Client: The target is the mRNA interferase MazF from Actinomycetes: MRGDVYRLRAPKATQGHEQRGPRYAVVVQTDRFALSTLLVAPTSTSVTPTVFRPRISLNGTTTYVLVEQTTAVNADTRLGDFAGRLEPGELTDVDAALRLVLDLR

The starting antibody Fv is: VH: QVQLQQSGPRLVRPSQTLSLTCAISGDSITKRYIFWSWIRQSPSRGLEWLGRTLYYNDPYNYYAVSVKSRITVNPDTSRNQFTLQLNSVTPEDTALYYCARQTESNGSYGSNMYWGQGTLVTVSS VL: QSALTQPASVSGSPGQSITISCTGTSKDVRNLDMVSWYQQHPDKAPKVLLYDVSKRPSGVSSRFSGSKSGNTASLTISGLQAEDQADYHCSSNVSLTRYVFGGGTKLTVL

Co-folded model of the target and the binder:
Amino acid sequence: MRGDVYRLRAPKATQGHEQRGPRYAVVVQTDRFALSTLLVAPTSTSVTPTVFRPRISLNGTTTYVLVEQTTAVNADTRLGDFAGRLEPGELTDVDAALRLVLDLR
Amino acid sequence: QVQLQQSGPRLVRPSQTLSLTCAISGDSITKRYIFWSWIRQSPSRGLEWLGRTLYYNDPYNYYAVSVKSRITVNPDTSRNQFTLQLNSVTPEDTALYYCARQTESNGSYGSNMYWGQGTLVTVSS
Amino acid sequence: QSALTQPASVSGSPGQSITISCTGTSKDVRNLDMVSWYQQHPDKAPKVLLYDVSKRPSGVSSRFSGSKSGNTASLTISGLQAEDQADYHCSSNVSLTRYVFGGGTKLTVL
């Protein structure tokens, strides 16, 4: 569902041990279609803050949604446990940021 | 040097539309990564951000929730200016209105402001 | 009703250092990564002192410094001067649709 947050799994074969904390992905795709992939925006706690990277609170920790890195993933292989759901205000901020980075009115 | 020159009526009747203009010199309203903002100040509410416009091929407008149903900010690229329209005003809209140039911290979209001189607008009968 | 809380007033003597606090009181402004500080003399427009917590624009004295800890940002004025008597406002650039100001702090130089 759009606004749901899942743990984002890294590709296994090429991963080192340099990952800093858990990574998550926000679902940005509509439920109106049954597709084999799912559009998600990854999160990070270690990026430069800006208004087009919306802040969200996830398990008491502030993180940023990298809407400019929105990508399609195979949900079965790339998404782990459900980590929460964006509040309505947070989802509104993600929507505004997506419209800006995608040049949509 | 960038200069912001405000103009517009200083007295507005209740239920009418408050209209203000901010003319820009020394910079362009079409310059990327700059917000052009409206802020007001009153003794009862202090400083209050109303909205901002960003021009990149087309205008992107962002409004504070408190005024979203009544506000319009319009860029005018041919005159290098932007306007504030606030509909259906009441005496609670009496304030000192500022326009501002707002730039982003990473060189994109701004967190600091350069302010115009301010225009005191009184809403009364 | 401000999402940012400042003390209503502070005072200090010339030559002293003073600190003005700015505390986020709602969930969406608790992380003060994009805080700015403005100085406003009577009958003048606000003028930026600091942005992004601690960055100082060209032409602003190094006597003004900023920091944050937890949900509180701080403006420190060292070597206090009579000309520093003014109102001081913090702000946070929260999102594309949300920019918030603190209630302001009146600094009196004794």

Consultant: All structures and binding outcomes here are computed, not measured.

Client: The first trial is H:S108L, with H: and L: marking the binder's heavy and light chains, target residues unprefixed, and each chain numbered sequentially. H:Ser108, in CDR-H3, has no stable target contact. How does the substitution alter recognition?

Consultant: Predicted recognition is essentially unchanged, so the starting design remains the reference. The leucine only grazes Thr50, while H:Tyr109 leaves Phe52. The added hydrophobic bulk seems to find little to cover.

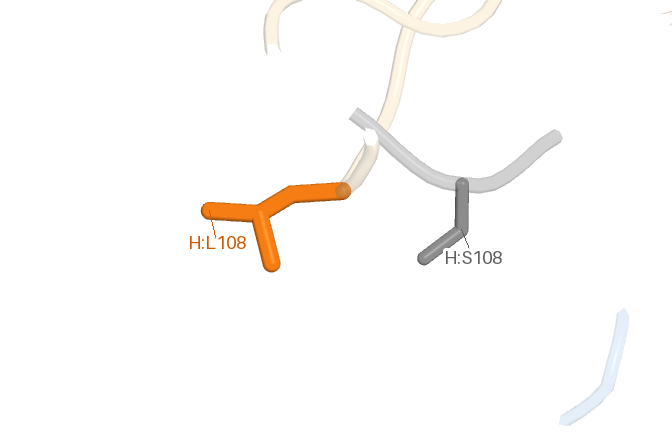
H:S108L, with the old side chain gray and the new one orange; target residues, blue in close-ups, are too distant to appear. Dashes in these pictures mark polar contacts in a single prediction; the discussion ignores those that don't recur across predictions.

Client: In CDR-L3, L:Ser95 hydrogen-bonds to Asp93 on a target helix. How should L:S95N rank against the reference?

Consultant: Below it in predicted binding. No reliable pose emerges, so the new contacts are unknown. The longer amide may not fit where the short hydroxyl meets Asp93.

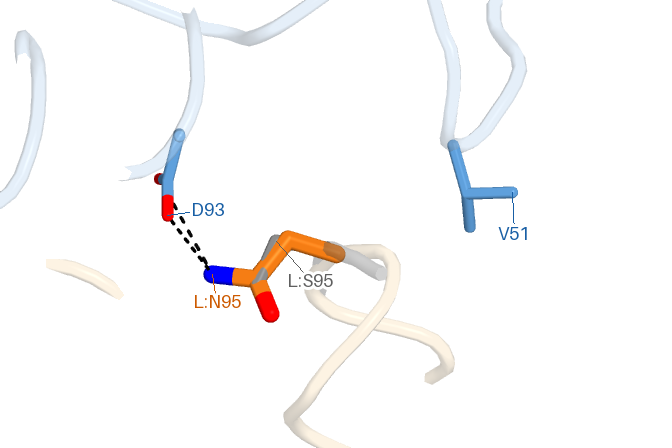
L:S95N, with target Val51 and Asp93.

Client: Nearby, L:Asn93 lightly brushes Val51 and Arg55. Is L:N93L likely to reinforce the interaction?

Consultant: No, it is predicted to undermine it severely, and the binder cannot be placed with confidence. Such light contacts hardly explain that; perhaps the polar amide helps shape CDR-L3.

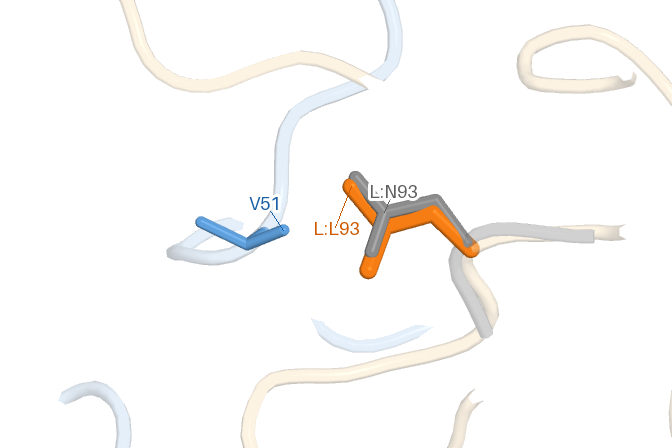
L:N93L, with target Val51.

Client: H:Arg32, in CDR-H1, makes no lasting contact with the target. What does H:R32S do to recognition?

Consultant: Modelled recognition stays about the same, and the substitution is not kept. Serine finds no partner either, suggesting that this charge matters little to the interface.

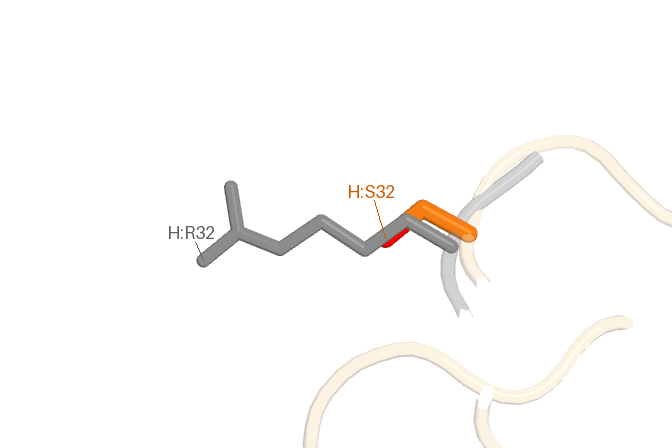
H:R32S, with no target residue near enough to show.

Client: Back at L:Asn93, on the fringe of Val51 and Arg55, where does L:N93Y rank?

Consultant: Far below the reference in the predictions, with no trustworthy pose. An aromatic ring, like leucine, may be unable to replace the amide's local interactions.

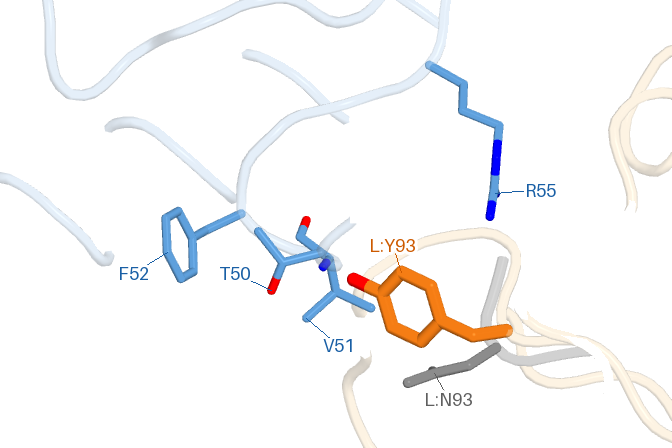
L:N93Y laid onto the reference pose, with target Thr50, Val51, Phe52 and Arg55.

Client: H:Ser105, in CDR-H3, has no consistent target partner. Is H:S105T likely to strengthen the interaction?

Consultant: No, it is expected to leave it much as is, and the reference stands. Threonine also stays unengaged. The backbone hydrogen bond from L:Val94 to Arg55 drops out, at no evident cost.

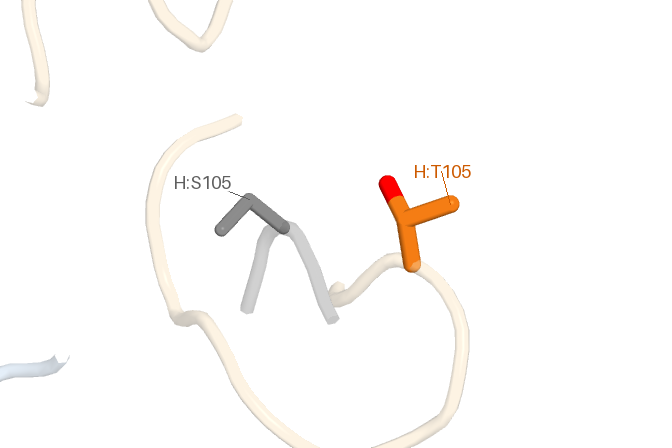
H:S105T, with the old binder laid onto the new pose and no target residue in range.

Client: In CDR-H2, H:Tyr60 rests against Leu100 and Asp103 and hydrogen-bonds to the latter. How does H:Y60R alter recognition?

Consultant: Predicted recognition hardly moves, so tyrosine stays. Arginine lies against Asp103, forms a salt bridge with it and hydrogen-bonds to the Leu104 backbone. However, the Leu100 contact goes, and H:Asp58 comes close to the similarly charged Asp103. The gains and costs may cancel.

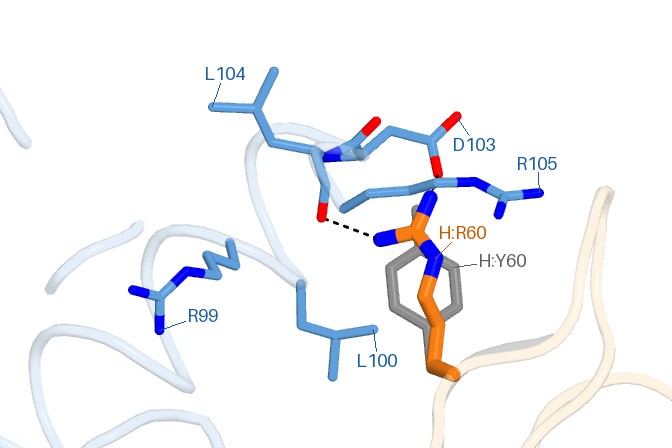
H:Y60R, with target Arg99, Leu100, Asp103, Leu104 and Arg105.

Client: How should H:Y60W rank, replacing that same tyrosine against Leu100 and Asp103?

Consultant: Above the reference in predicted binding, and it becomes the new reference. Tryptophan gives up the hydrogen bond but spreads across Arg99, Leu100, Asp103, Leu104 and Arg105. Its broad ring probably suits the nonpolar parts of this helix end and tail. Elsewhere, H:Tyr33, H:Phe35 and H:Leu54 close around Phe52 as H:Tyr109 leaves it, and H:Asp58 stops packing against Arg105.

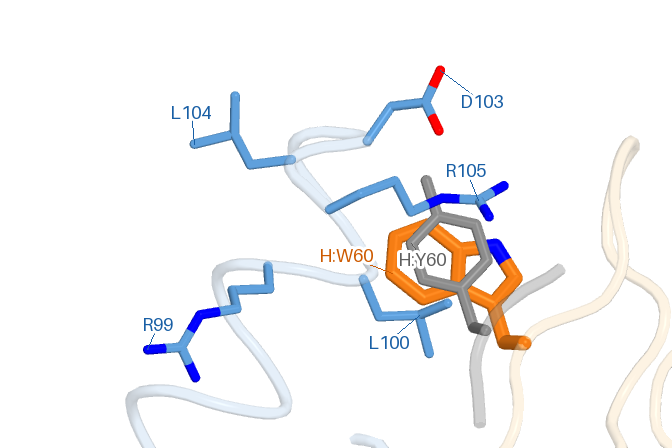
H:Y60W, with target Arg99, Leu100, Asp103, Leu104 and Arg105.

Client: L:Met34, in CDR-L1, sits against the loop residues Pro49 and Thr50. Is L:M34F likely to reinforce the interaction?

Consultant: No, the prediction is that it undermines it. Phenylalanine keeps Pro49 but trades Thr50 for Arg55. H:Gly107 gains a backbone hydrogen bond with Val51, and H:Tyr109 meets Val51 and the Arg53 backbone, yet H:Tyr33 and H:Phe35 lose Phe52. The rigid ring may shift the binder where flexible methionine adapts.

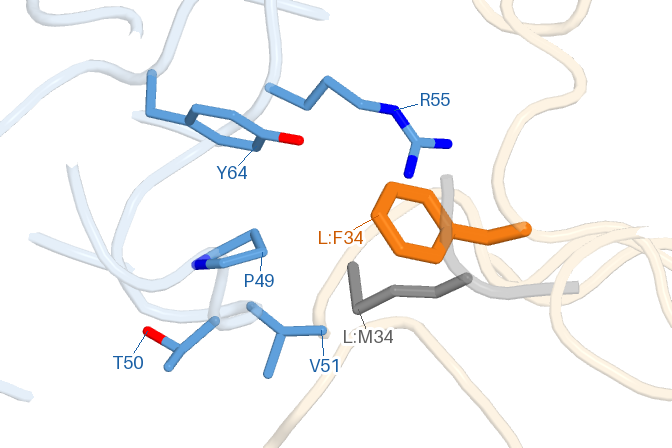
L:M34F, with target Pro49, Thr50, Val51, Arg55 and Tyr64.

Client: L:Leu96, in CDR-L3, nestles among Val51, Phe52, Ala96, Ala97 and Leu100. How does L:L96M affect recognition?

Consultant: Modelled recognition worsens sharply, leaving no dependable pose. Both side chains are hydrophobic, so this pocket between loop and helix probably needs leucine's branched shape.

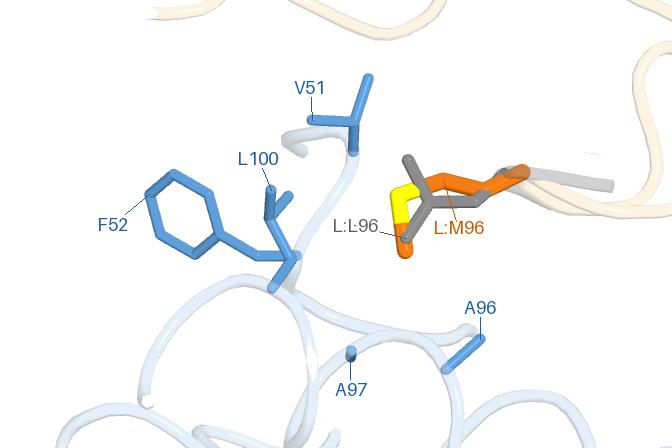
L:L96M, with target Val51, Phe52, Ala96, Ala97 and Leu100.

Client: With H:Trp60 in place, L:Asn93 still only skims Val51 and Arg55. Where does L:N93L rank on this background?

Consultant: Far below the reference in predicted binding, again without a credible pose. The tryptophan apparently cannot compensate for losing this asparagine.

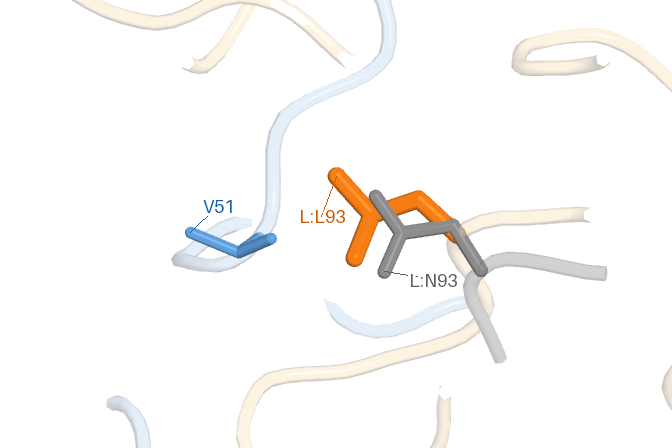
L:N93L, shown beside target Val51.

Client: Is L:N93S, putting a small polar residue at that same glancing contact, likely to reinforce the interaction?

Consultant: No, it is expected to weaken it greatly. Serine still brushes Val51 and Arg55, but H:Tyr33 and H:Leu54 lose Phe52, and H:Phe35 loses Val51. Since leucine, tyrosine and serine all fare badly, crowding alone is an unlikely cause. Asparagine's particular hydrogen-bonding geometry may organise the surrounding loops.

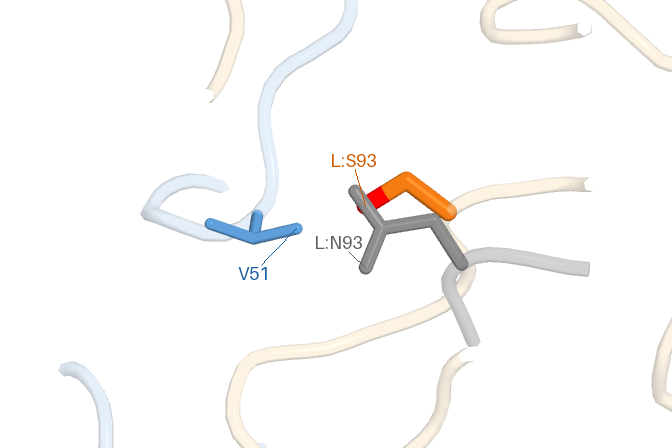
L:N93S, with target Val51.

Client: In the reference, H:Asp58 of CDR-H2 forms a salt bridge with Arg105 and lies near Asp103. How does H:D58S alter recognition?

Consultant: Predicted recognition improves, and this variant becomes the reference. Serine hydrogen-bonds to Arg105, and L:Asn93 now settles against Val51. A neutral hydroxyl plausibly keeps hold of the arginine while removing repulsion from Asp103, which may be worth more than the salt bridge.

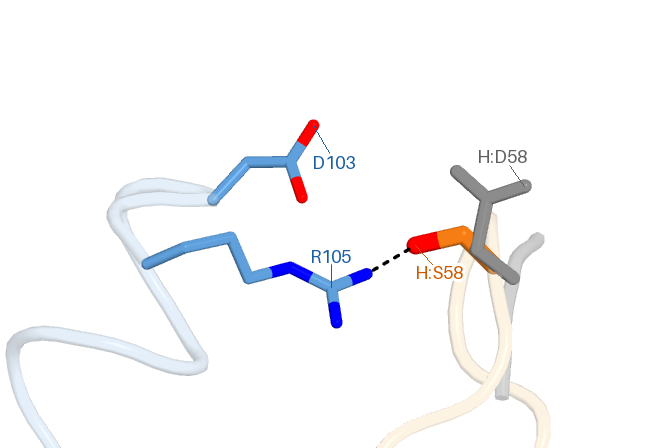
H:D58S, with target Asp103 and Arg105.

Client: In the same loop, H:Tyr56 leans on Leu100. How should H:Y56F rank?

Consultant: Above the reference in computed binding, so it is carried forward too. Phenylalanine leans on the same leucine, so the contacts do not explain the gain. Possibly the hydroxyl is costly to bury beside a hydrophobic side chain.

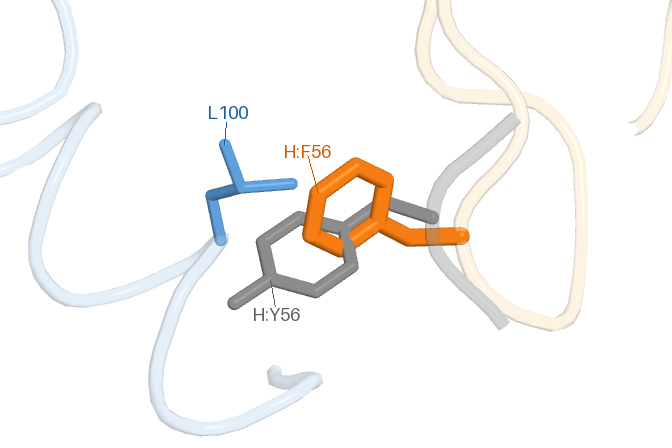
H:Y56F, with target Leu100.

Client: H:Glu104, in CDR-H3, hydrogen-bonds to Thr50 and the Val51 backbone while lying against Val51 and Phe52. Is H:E104R likely to reinforce the interaction?

Consultant: No, it is predicted to undermine it badly. Arginine holds no stable contact. H:Tyr33 also loses Phe52, H:Phe56 loses Leu100 and L:Asn93 loses Val51, though L:Asn31 gains a backbone hydrogen bond to Arg55. The carboxylate probably anchors the target loop by accepting hydrogen bonds, which arginine's side chain cannot do.

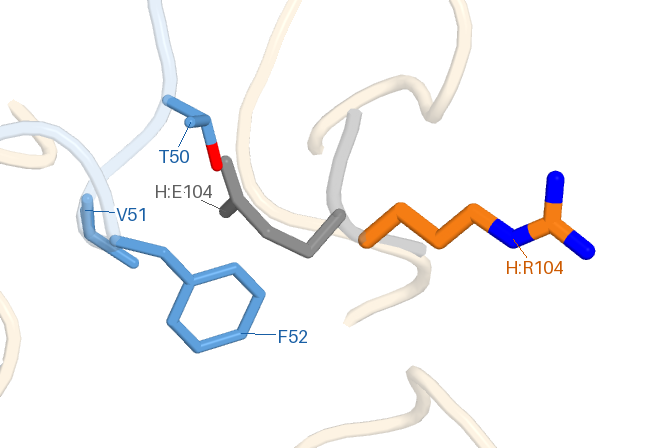
H:E104R, with target Thr50, Val51 and Phe52.

Client: L:Asn31, in CDR-L1, touches the strand residues Arg55 and Thr62 and hydrogen-bonds to Thr62. How does L:N31S change recognition?

Consultant: Very little in the predictions, and the reference is retained. Serine still touches Thr62 but loses the hydrogen bond and the Arg55 contact, suggesting that neither contributes much.

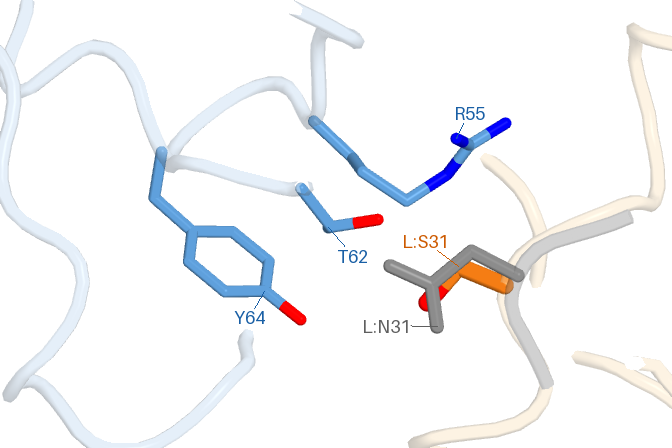
L:N31S, with target Arg55, Thr62 and Tyr64.

Client: Which design ranks best overall?

Consultant: The one combining H:Y56F, H:D58S and H:Y60W, all in CDR-H2, which ranks far above the start in predicted binding and has a confidently modelled interface: VH: QVQLQQSGPRLVRPSQTLSLTCAISGDSITKRYIFWSWIRQSPSRGLEWLGRTLYFNSPWNYYAVSVKSRITVNPDTSRNQFTLQLNSVTPEDTALYYCARQTESNGSYGSNMYWGQGTLVTVSS VL: QSALTQPASVSGSPGQSITISCTGTSKDVRNLDMVSWYQQHPDKAPKVLLYDVSKRPSGVSSRFSGSKSGNTASLTISGLQAEDQADYHCSSNVSLTRYVFGGGTKLTVL

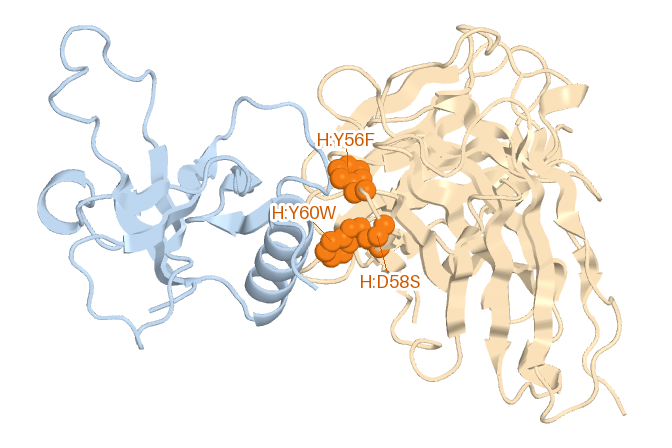
The final complex, with the target pale blue, the binder pale orange and side chains that differ from the start as orange spheres.

Client: What does this target want from a binder?

Consultant: The predictions favor well-fitted hydrophobic cover for Val51, Phe52 and Leu100. Branched L:Leu96 reaches all three, supported by H:Tyr33, H:Phe35, H:Leu54 and H:Phe56. At the target's tail, they favor the broad ring of H:Trp60 and the small, neutral hydrogen-bonding side chain of H:Ser58. They also favor keeping the H:Glu104 carboxylate at Thr50 and Val51, the short L:Ser95 hydroxyl at Asp93, flexible L:Met34 at Pro49 and Thr50, and L:Asn93 despite its modest contact.

They argue against an acidic side chain beside Asp103, arginine in place of H:Glu104, phenylalanine in place of L:Met34, and even conservative-looking substitutions at L:Asn93, L:Ser95 or L:Leu96.